Engineer: The target is a bacterial PilZ domain-containing protein: MLAPNHAARAMNAERLSSSERTSRQAERSYVQIGVRVRRPGETWFNSRVMDLSLTGFRLQSFMKLTVGGDLWVMLPGFEGRRARVLWTRAHESGCAFERPLHPAILDHLVRLHGKRSA

The starting antibody Fv, numbered sequentially along each chain, is: VH: EVQLVQSGAEVKKPGASVKVSCKASGYTILIGRTHWVRQAPGQGLEWIGGILAIIDDPKYRQKFQGRVTMTADTSTSTVYMELSSLRSEDTAVYYCARGHLDYNKLGFYPSLDVWGQGTLVTVSS VL: DVQVTQSPSSLSASVGDRVTITCRSSQSILDSDGFNFFSWYLHKPGKAPQLLIYEVSNRASGVPDRFSGSGSGTDFTLTISSLQPEDFATYYCMQDNESHLTFGQGTKVEIK

In silico complex, binder last:
């Protein structure tokens, strides 16, 4: 490619976007999935997942979330599952699942709700 | 339309097994859990278990653990329940039912919105 | 295991009566570790059960507005504001706790 690859070497390290930095340890898929979420002791709210991996997701919601806080997320067609808020910024939050998704569930959701990268 | 159609009535002797089928049309059984509920004569509704087909994940009421097996064949859109070591108290109408799904309202409502017609299983000597 | 106690076990009523059926769960829907939802069903002999109310208070499609559900925590109520001839049936509540379902014992509503 760059012969001698130096544009290739210069292509080496792109700076990661903030969403990519929060999901760096797991391969992520861009999605647009309507979900239900709740905090302990509260009722379920409608929200949207914009980014999904086996280990986590990026949530878009007007609900106020606290870093380190627990929440439950109900992905379309599946039982609720526990997650934790890792960061929050404006109307977005990065969250980690307590247990990774089964790969078949992720594949299904990405197939049904997947978006191309911009 | 969305339908669940079950296999026909069965007569079995104690100690035998029965396998009831539940064929879905109008939706995919891959997502959402398909449940089995029975009603014995003079009794109320009793949950037996349910299966999430996409990951082959059955959940059973403890009472039936070890005697019940639930499976799904997504190619034929059919869920099966097999109950072994039958006793006379297993005489009942067996229903399959689906978990309430509404993609427009952001997914799963854990309630049983569509039911099969029921399958009478009679266990007698 | 979740336990759901339904009362009364039966009642006699006339057309036009207000009917109230209650269920009490051993596990609060607010304190559960996951999803936990409450629903009501109507069951007539020879027919499959029919969903009436889901998520405590939402009427299923086609269910008349004389049916209403309420409650929170451990205590739940189905109310029929003015009983009609077609409402004579057995009613069941059901709690779904992480996909483990528990039905109440049922309430048979009979004509007086």
């Amino acid at each position: 490619m760059l012969a001698p690859n130096h544009a290739a070497r210069a292509m080496n390290a792109e700076r990661l976007s903030s969403s990519e930095r929060t999901s760096r340890q797991a391969e992520r898929s861009y999605v647009q999935i309507g979900v239900r979420v709740r905090r302990p002791g509260e009722t379920w709210f409608n929200s949207r997942v914009m980014d999904l991996s086996l280990t986590g997701f990026r949530l878009q919601s007007f609900m106020k979330l606290t870093v380190g806080g627990d929440l439950w997320v109900m992905l379309p067609g599946f039982e609720g599952r526990r997650a934790r808020v890792l960061w929050t910024r404006a109307h977005e939050s990065g969250c980690a699942f307590e247990r990774p998704l089964h790969p078949a569930i992720l594949d299904h959701l990405v197939r049904l709700h997947g978006k191309r990268s911009a | 339309e969305v339908q669940l159609v079950q296999s026909g009535a069965e007569v079995k002797k104690p100690g035998a097994s029965v396998k009831v089928s539940c064929k879905a049309s109008g939706y995919t059984i891959l997502i959402g859990r398909t449940h089995w509920v029975r009603q014995a004569p003079g009794q109320g509704l009793e949950w037996i278990g349910g299966i999430l087909a996409i990951i082959d994940d059955p959940k059973y009421r403890q009472k039936f653990q070890g005697r019940v097996t639930m499976t799904a064949d997504t190619s034929t859109s059919t869920v099966y329940m097999e109950l072994s070591s039958l006793r006379s108290e297993d005489t009942a109408v067996y229903y399959c039912a689906r978990g309430h799904l509404d993609y427009n309202k952001l997914g799963f409502y854990p309630s049983l919105d569509v039911w099969g017609q029921g399958t009478l299983v009679t266990v007698s000597s | 295991d979740v336990q759901v106690t339904q009362s009364p076990s039966s009642l006699s009523a006339s057309v036009g009566d207000r009917v109230t059926i209650t269920c009490r769960s051993s596990q609060s829907i607010l304190d559960s570790d996951g999803f936990n939802f409450f629903s009501w069903y109507l069951h007539k002999p020879g027919k499959a059960p029919q969903l009436l109310i889901y998520e405590v208070s939402n009427r299923a499609s086609g269910v008349p507005d004389r049916f209403s559900g309420s409650g929170s925590g451990t205590d739940f109520t189905l109310t029929i504001s003015s009983l009609q001839p077609e409402d004579f049936a057995t009613y069941y509540c059901m709690q779904d706790n992480e996909s483990h379902l528990t039905f109440g014992q049922g309430t048979k509503v009979e004509i007086k």

Analyst: All structures and binding effects here are computational predictions, not experimental measurements.

Engineer: The first trial pairs VH R33K with VL D33L. Would they be worth keeping?

Analyst: No, predicted binding declines. VH Lys33 retains the arginine's salt bridge to target Glu79. VL Leu33 still rests against target Trp72 and adds a backbone hydrogen bond to it, while VH Phe108 gains contact with target Pro76. These contacts do not explain the decline, and neither mutation can be singled out.

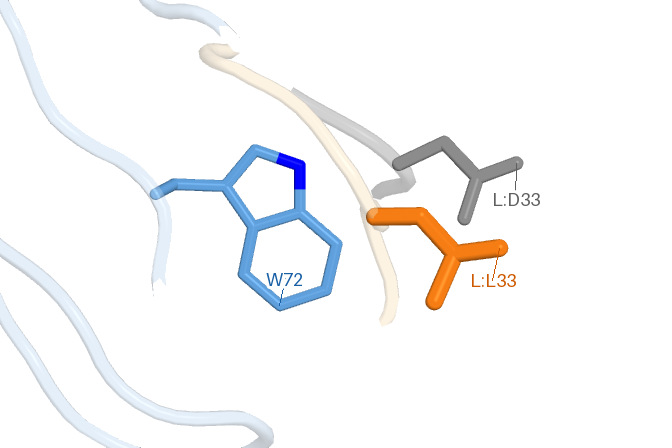
VL D33L beside target Trp72, with the old side chain gray, the new one orange and the target blue. The close-ups each come from a single predicted structure, whose polar contacts are dashed; the text follows the consensus of the predictions, so the two can differ.

Engineer: Good or bad for binding: VH I55T with VL E98Y?

Analyst: Bad, by prediction. VH Thr55 touches target His102 and Ile105, as isoleucine does. VL Glu98 only grazes target Gly80, and tyrosine only grazes Gly80 and Trp72. The binder shifts, and VL Ser32 loses its backbone hydrogen bond to target Arg38. Threonine's smaller nonpolar surface may matter, but either mutation could be responsible.

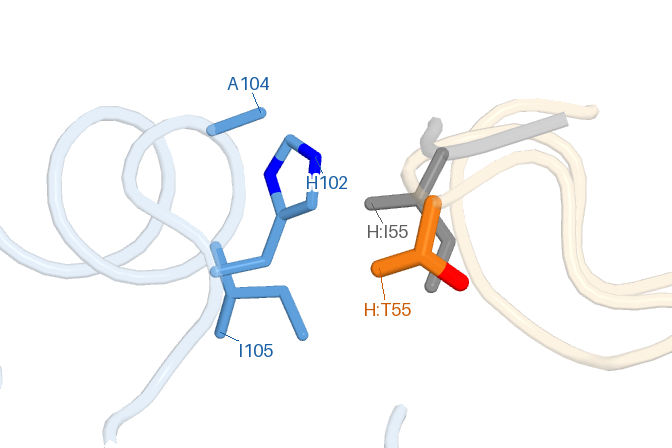
VH I55T with target His102, Ala104 and Ile105.

Engineer: Were the binder to carry VH R33N and VH F108S, how would it fare?

Analyst: Likely far worse than the parent sequence, and no reliable bound structure emerges. In the parent sequence, VH Arg33 pairs with target Glu79 and VH Phe108 lies against target Met74. Asparagine removes the charge and serine the aromatic ring, so either loss, or both, could account for this.

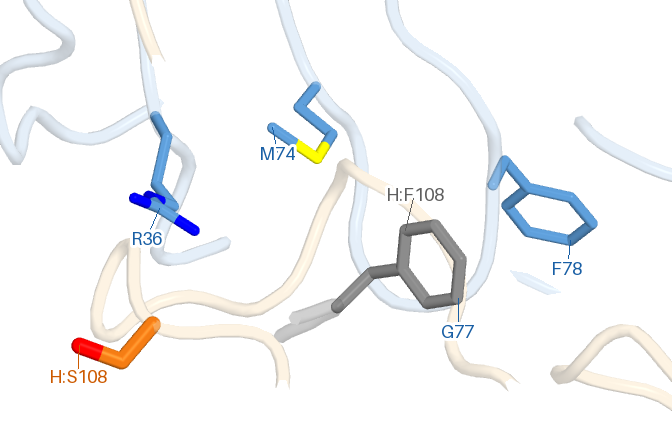
VH F108S laid onto the parent sequence's pose, with target Arg36, Met74, Gly77 and Phe78.

Engineer: Does VL E55W make the association less stable?

Analyst: Yes, it is predicted to be much less stable. VL Glu55 forms a salt bridge with target Arg36, whereas the tryptophan variant cannot be placed with confidence. A bulky neutral ring presumably cannot replace that charge pairing.

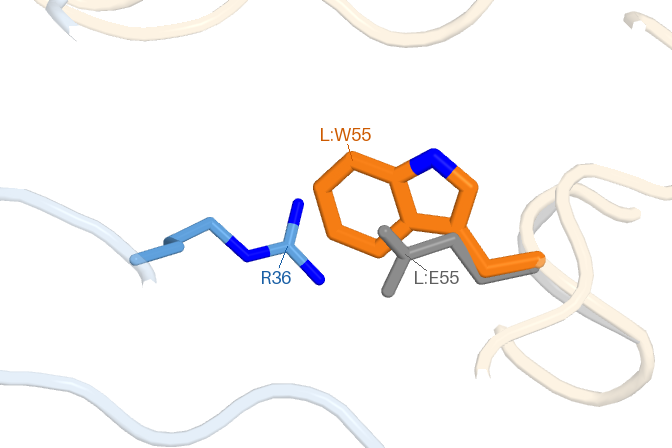
VL E55W laid onto the parent sequence's pose, with target Arg36.

Engineer: If VL G34V were adopted, would it be worth keeping?

Analyst: Not especially; predicted binding barely changes. VL Gly34 makes a backbone hydrogen bond to target Arg38, while valine only brushes Arg38 and Arg82. VL Ser32 also loses its bond to Arg38, and VH Leu106 leaves target Gly34 and Asn46. A new contact between VL Phe35 and target Arg81 may partly compensate. The parent sequence stays as it is.

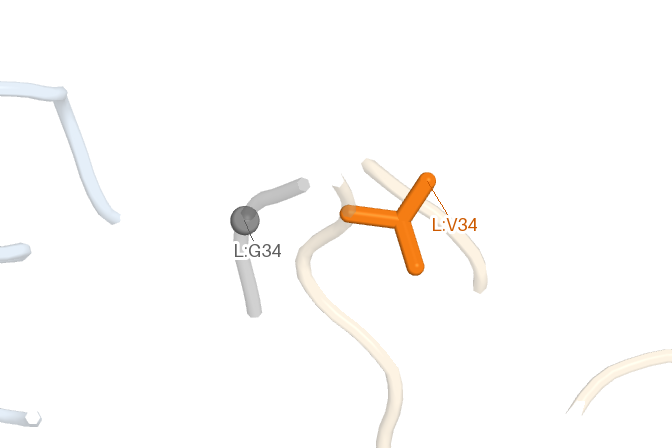
VL G34V, with the old binder laid onto the new pose and no target residue close enough to draw.

Engineer: Is VH I55H good or bad for binding?

Analyst: Very bad, according to the predictions. VH Ile55 sits against target His102 and Ile105, at the start of a helix, and with histidine there is no dependable pose to inspect. The patch probably suits a branched hydrocarbon better than a polar ring, which also fits the decline in the trial containing threonine.

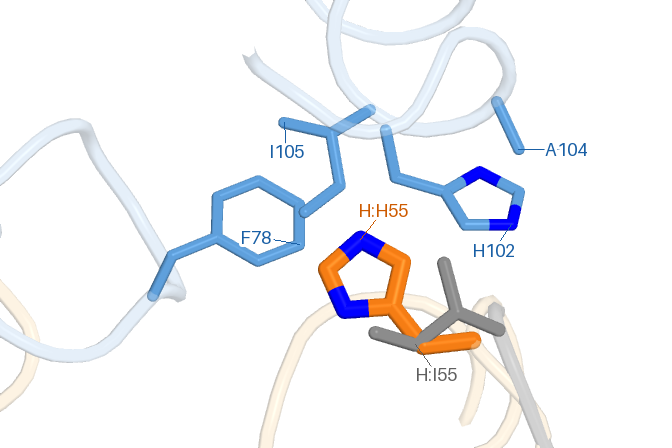
VH I55H laid onto the parent sequence's pose, with target Phe78, His102, Ala104 and Ile105.

Engineer: How would the binder fare with VH I54S?

Analyst: Likely far worse than the parent sequence. VH Ile54, in CDR-H2, nestles against target Phe78 and the helix residues Ala104 and His108. The serine variant has no trustworthy placement. I infer that a small hydroxyl side chain cannot cover this largely nonpolar surface between loop and helix.

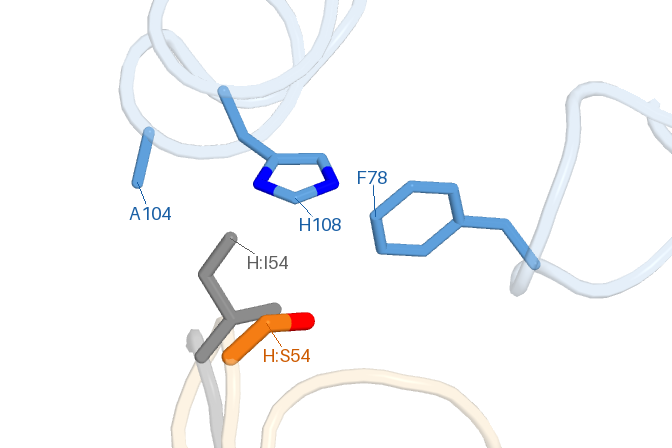
VH I54S laid onto the parent sequence's pose, with target Phe78, Ala104 and His108.

Engineer: Does VL G34D destabilize the association?

Analyst: No, the modelled association becomes more stable, so this mutation joins the parent sequence. VL Asp34 keeps glycine's backbone hydrogen bond to target Arg38. Beside it in CDR-L1, VL Asp33 gains a backbone hydrogen bond to target Arg82, and VL Phe35 trades target Glu79 for Trp72. VH Phe108 also reaches target Phe78. Negative charge may suit the nearby arginines in a way neutral valine does not, although the aspartate shows no salt bridge of its own.

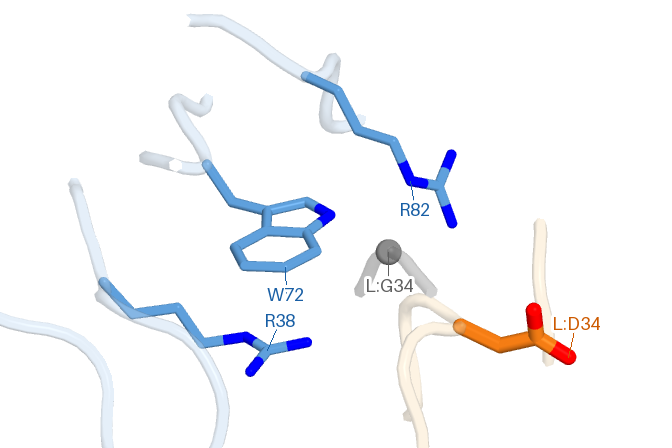
VL G34D with target Arg38, Trp72 and Arg82.

Engineer: Would VL F37I together with VL E55W be worth adopting?

Analyst: No, predicted binding falls sharply, and the bound arrangement becomes uncertain. The pair removes the VL Phe37 ring from target Trp44 and Met74, and the VL Glu55 charge from target Arg36. VL E55W alone is already very damaging in the starting design, so this says little about the isoleucine.

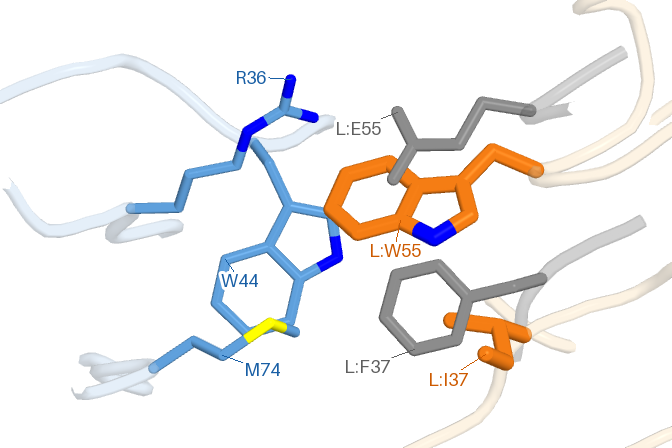
VL E55W and VL F37I with target Arg36, Trp44 and Met74.

Engineer: Good or bad for binding: VL F35Q?

Analyst: Bad, as computed. In the current parent sequence, VL Phe35 touches target Trp44, Trp72, Gly80, Arg81 and Arg82. Glutamine keeps only Trp44 and Gly80, adding a hydrogen bond to the Gly80 backbone. Target Arg82 also loses its hydrogen bond with VL Asp33 and its salt bridge with VL Glu98. The new polar bond apparently cannot make up for a broad ring seated among tryptophans and arginines.

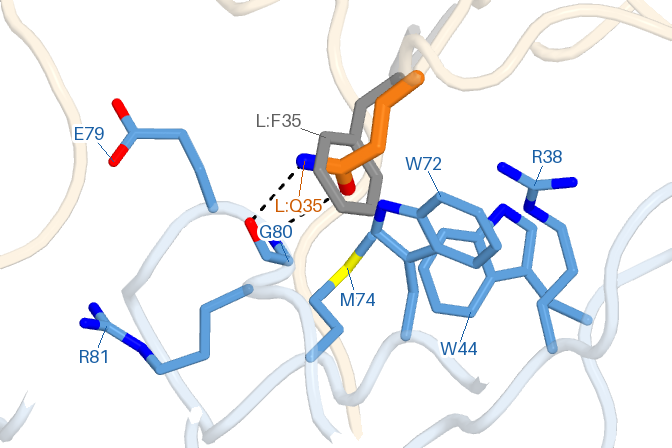
VL F35Q with target Arg38, Trp44, Trp72, Met74, Glu79, Gly80 and Arg81.

Engineer: Were the binder to carry VH F108W, how would it compare?

Analyst: Likely on par with the parent sequence, which is retained. At this CDR-H3 position, tryptophan preserves the backbone hydrogen bond to target Arg36 and the contacts with Met74 and Gly77, exchanging Phe78 for Pro76. VH Ile31 gains target Gly77, but VH Leu106 loses target Gly34 and Asn46, and VL Glu98 loses its bridge to target Arg82. The larger ring seems to fit without any net benefit.

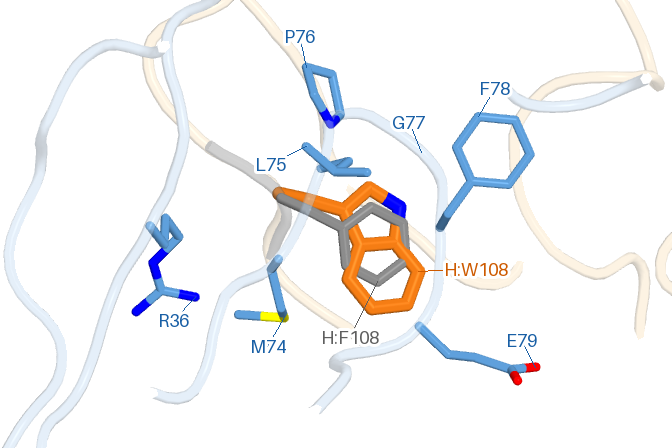
VH F108W with target Arg36 and the stretch from Met74 to Glu79.

Engineer: Does VL F37M make the complex less stable?

Analyst: Yes, predicted stability drops. VL Phe37 spans target Trp44 and Met74, whereas methionine reaches only Trp44. The backbone hydrogen bonds from VH Phe108 to target Arg36 and from VL Asp33 to target Arg82 disappear, as does the contact of VL Phe35 with target Trp72. New contacts, including a backbone bond between VL Leu30 and target Gly41, do not offset this. The rigid ring may brace its neighbors better than a flexible chain can.

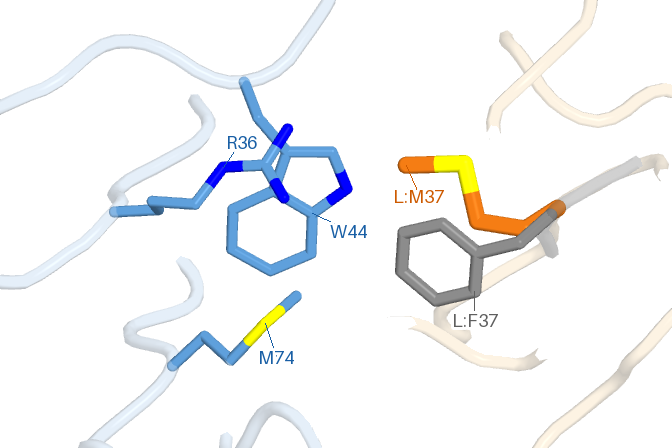
VL F37M with target Arg36, Trp44 and Met74.

Engineer: If VH R33Y and VH G107D were adopted, would they be worth keeping?

Analyst: No, computed binding declines steeply, with no convincing pose. Tyrosine cannot reproduce the salt bridge from VH Arg33 to target Glu79. VH Gly107 skims target Gly34, Val35 and Arg36, where an aspartate might crowd the strand. The effects cannot be separated, though both trials that remove the VH Arg33 charge fare very poorly.

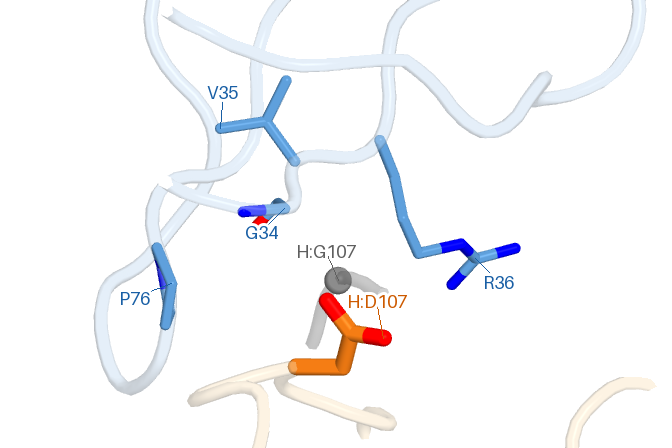
VH G107D laid onto the parent sequence's pose, with target Gly34, Val35, Arg36 and Pro76.

Engineer: Is VL E55R good or bad for binding?

Analyst: It is predicted to be very bad. The glutamate that pairs with target Arg36 becomes positive, and the binder no longer has a well-defined position. Like charges may repel, but since neutral tryptophan also does so poorly, the lost salt bridge is the simplest shared explanation.

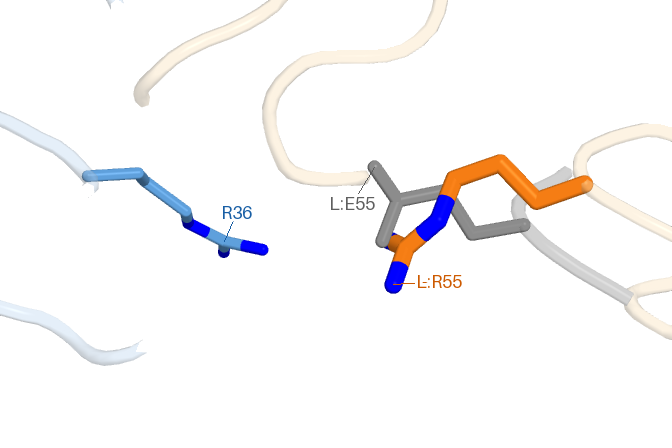
VL E55R with target Arg36.

Engineer: How would the binder fare carrying VH F108I and VL L30T?

Analyst: Likely level with the parent sequence, so neither is carried forward. VH Ile108 keeps the backbone hydrogen bond to target Arg36 and still touches Met74 and Gly77, with Pro76 replacing Phe78. VL position 30 remains peripheral, brushing target Gly41 and Thr43 as leucine, and Arg38 and Gly41 as threonine. Together with the tryptophan result, this suggests VH position 108 accepts varied hydrophobic shapes.

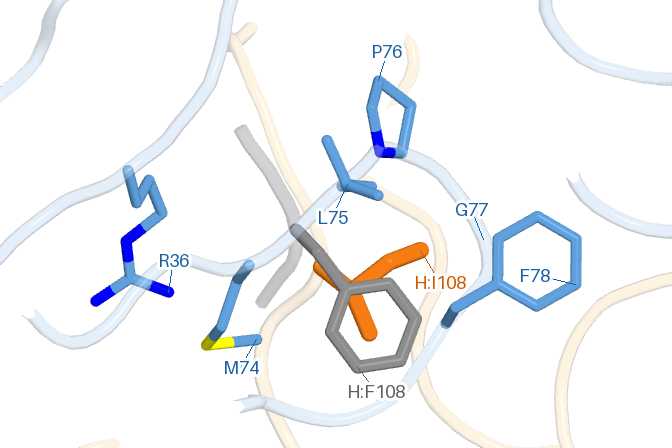
VH F108I with target Arg36 and the stretch from Met74 to Phe78.

Engineer: Do VH I31T and VH L101S make the association less stable?

Analyst: No, it is expected to become more stable, and both enter the parent sequence. VH Thr31, in CDR-H1, keeps isoleucine's contacts with target Phe78 and His108 and adds Gly77. VH position 101 has no consistent target contact just before or after the change, and VH Leu106 loses target Gly34. Threonine may fit the target loop better, or serine may remove an unneeded hydrophobic side chain, but neither can be credited alone.

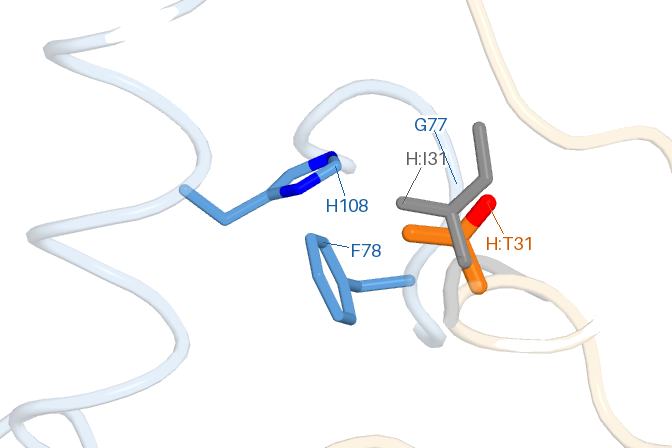
VH I31T with target Gly77, Phe78 and His108.

Engineer: Which design is best overall?

Analyst: The one carrying VH I31T, VH L101S and VL G34D. It is predicted to bind far better than the start, with moderate confidence in its interface. Its sequence is: VH: EVQLVQSGAEVKKPGASVKVSCKASGYTILTGRTHWVRQAPGQGLEWIGGILAIIDDPKYRQKFQGRVTMTADTSTSTVYMELSSLRSEDTAVYYCARGHSDYNKLGFYPSLDVWGQGTLVTVSS VL: DVQVTQSPSSLSASVGDRVTITCRSSQSILDSDDFNFFSWYLHKPGKAPQLLIYEVSNRASGVPDRFSGSGSGTDFTLTISSLQPEDFATYYCMQDNESHLTFGQGTKVEIK

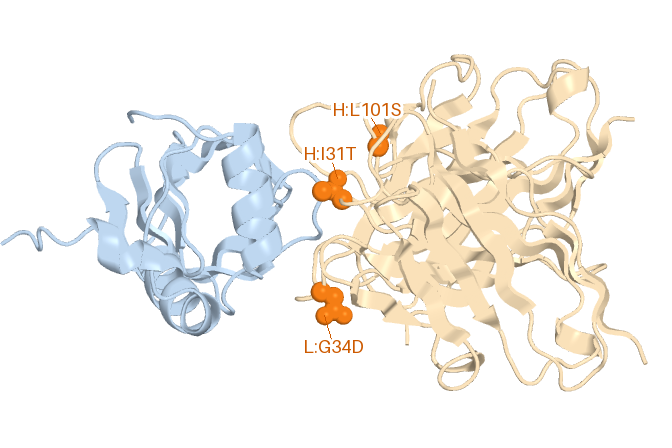
The whole final complex, with the target pale blue, the binder pale orange and side chains that differ from the start as orange spheres.

Engineer: What does this target want from a binder?

Analyst: The predictions favor hydrophobic contact flanked by matched charges. That means isoleucine-like side chains at VH 54 and 55 against target Phe78 and the nearby helix, and aromatic rings at VL 35 and 37 over target Trp44, Trp72 and Met74. VH 108 is more forgiving, provided it apparently stays sizeable and hydrophobic.

Among charges, the clearest preference is for glutamate at VL 55, opposite target Arg36. Aspartate is favored at VL 34, near target Arg38 and Arg82. Arginine at VH 33, facing target Glu79, looks worth preserving, and small polar residues at VH 31 and 101 are favored together, though the evidence at those three positions comes only from paired mutations.

The predictions argue against removing or reversing the VL 55 charge, putting polar residues at VH 54 or 55, and giving up either CDR-L1 ring, even when the replacement brings a new hydrogen bond.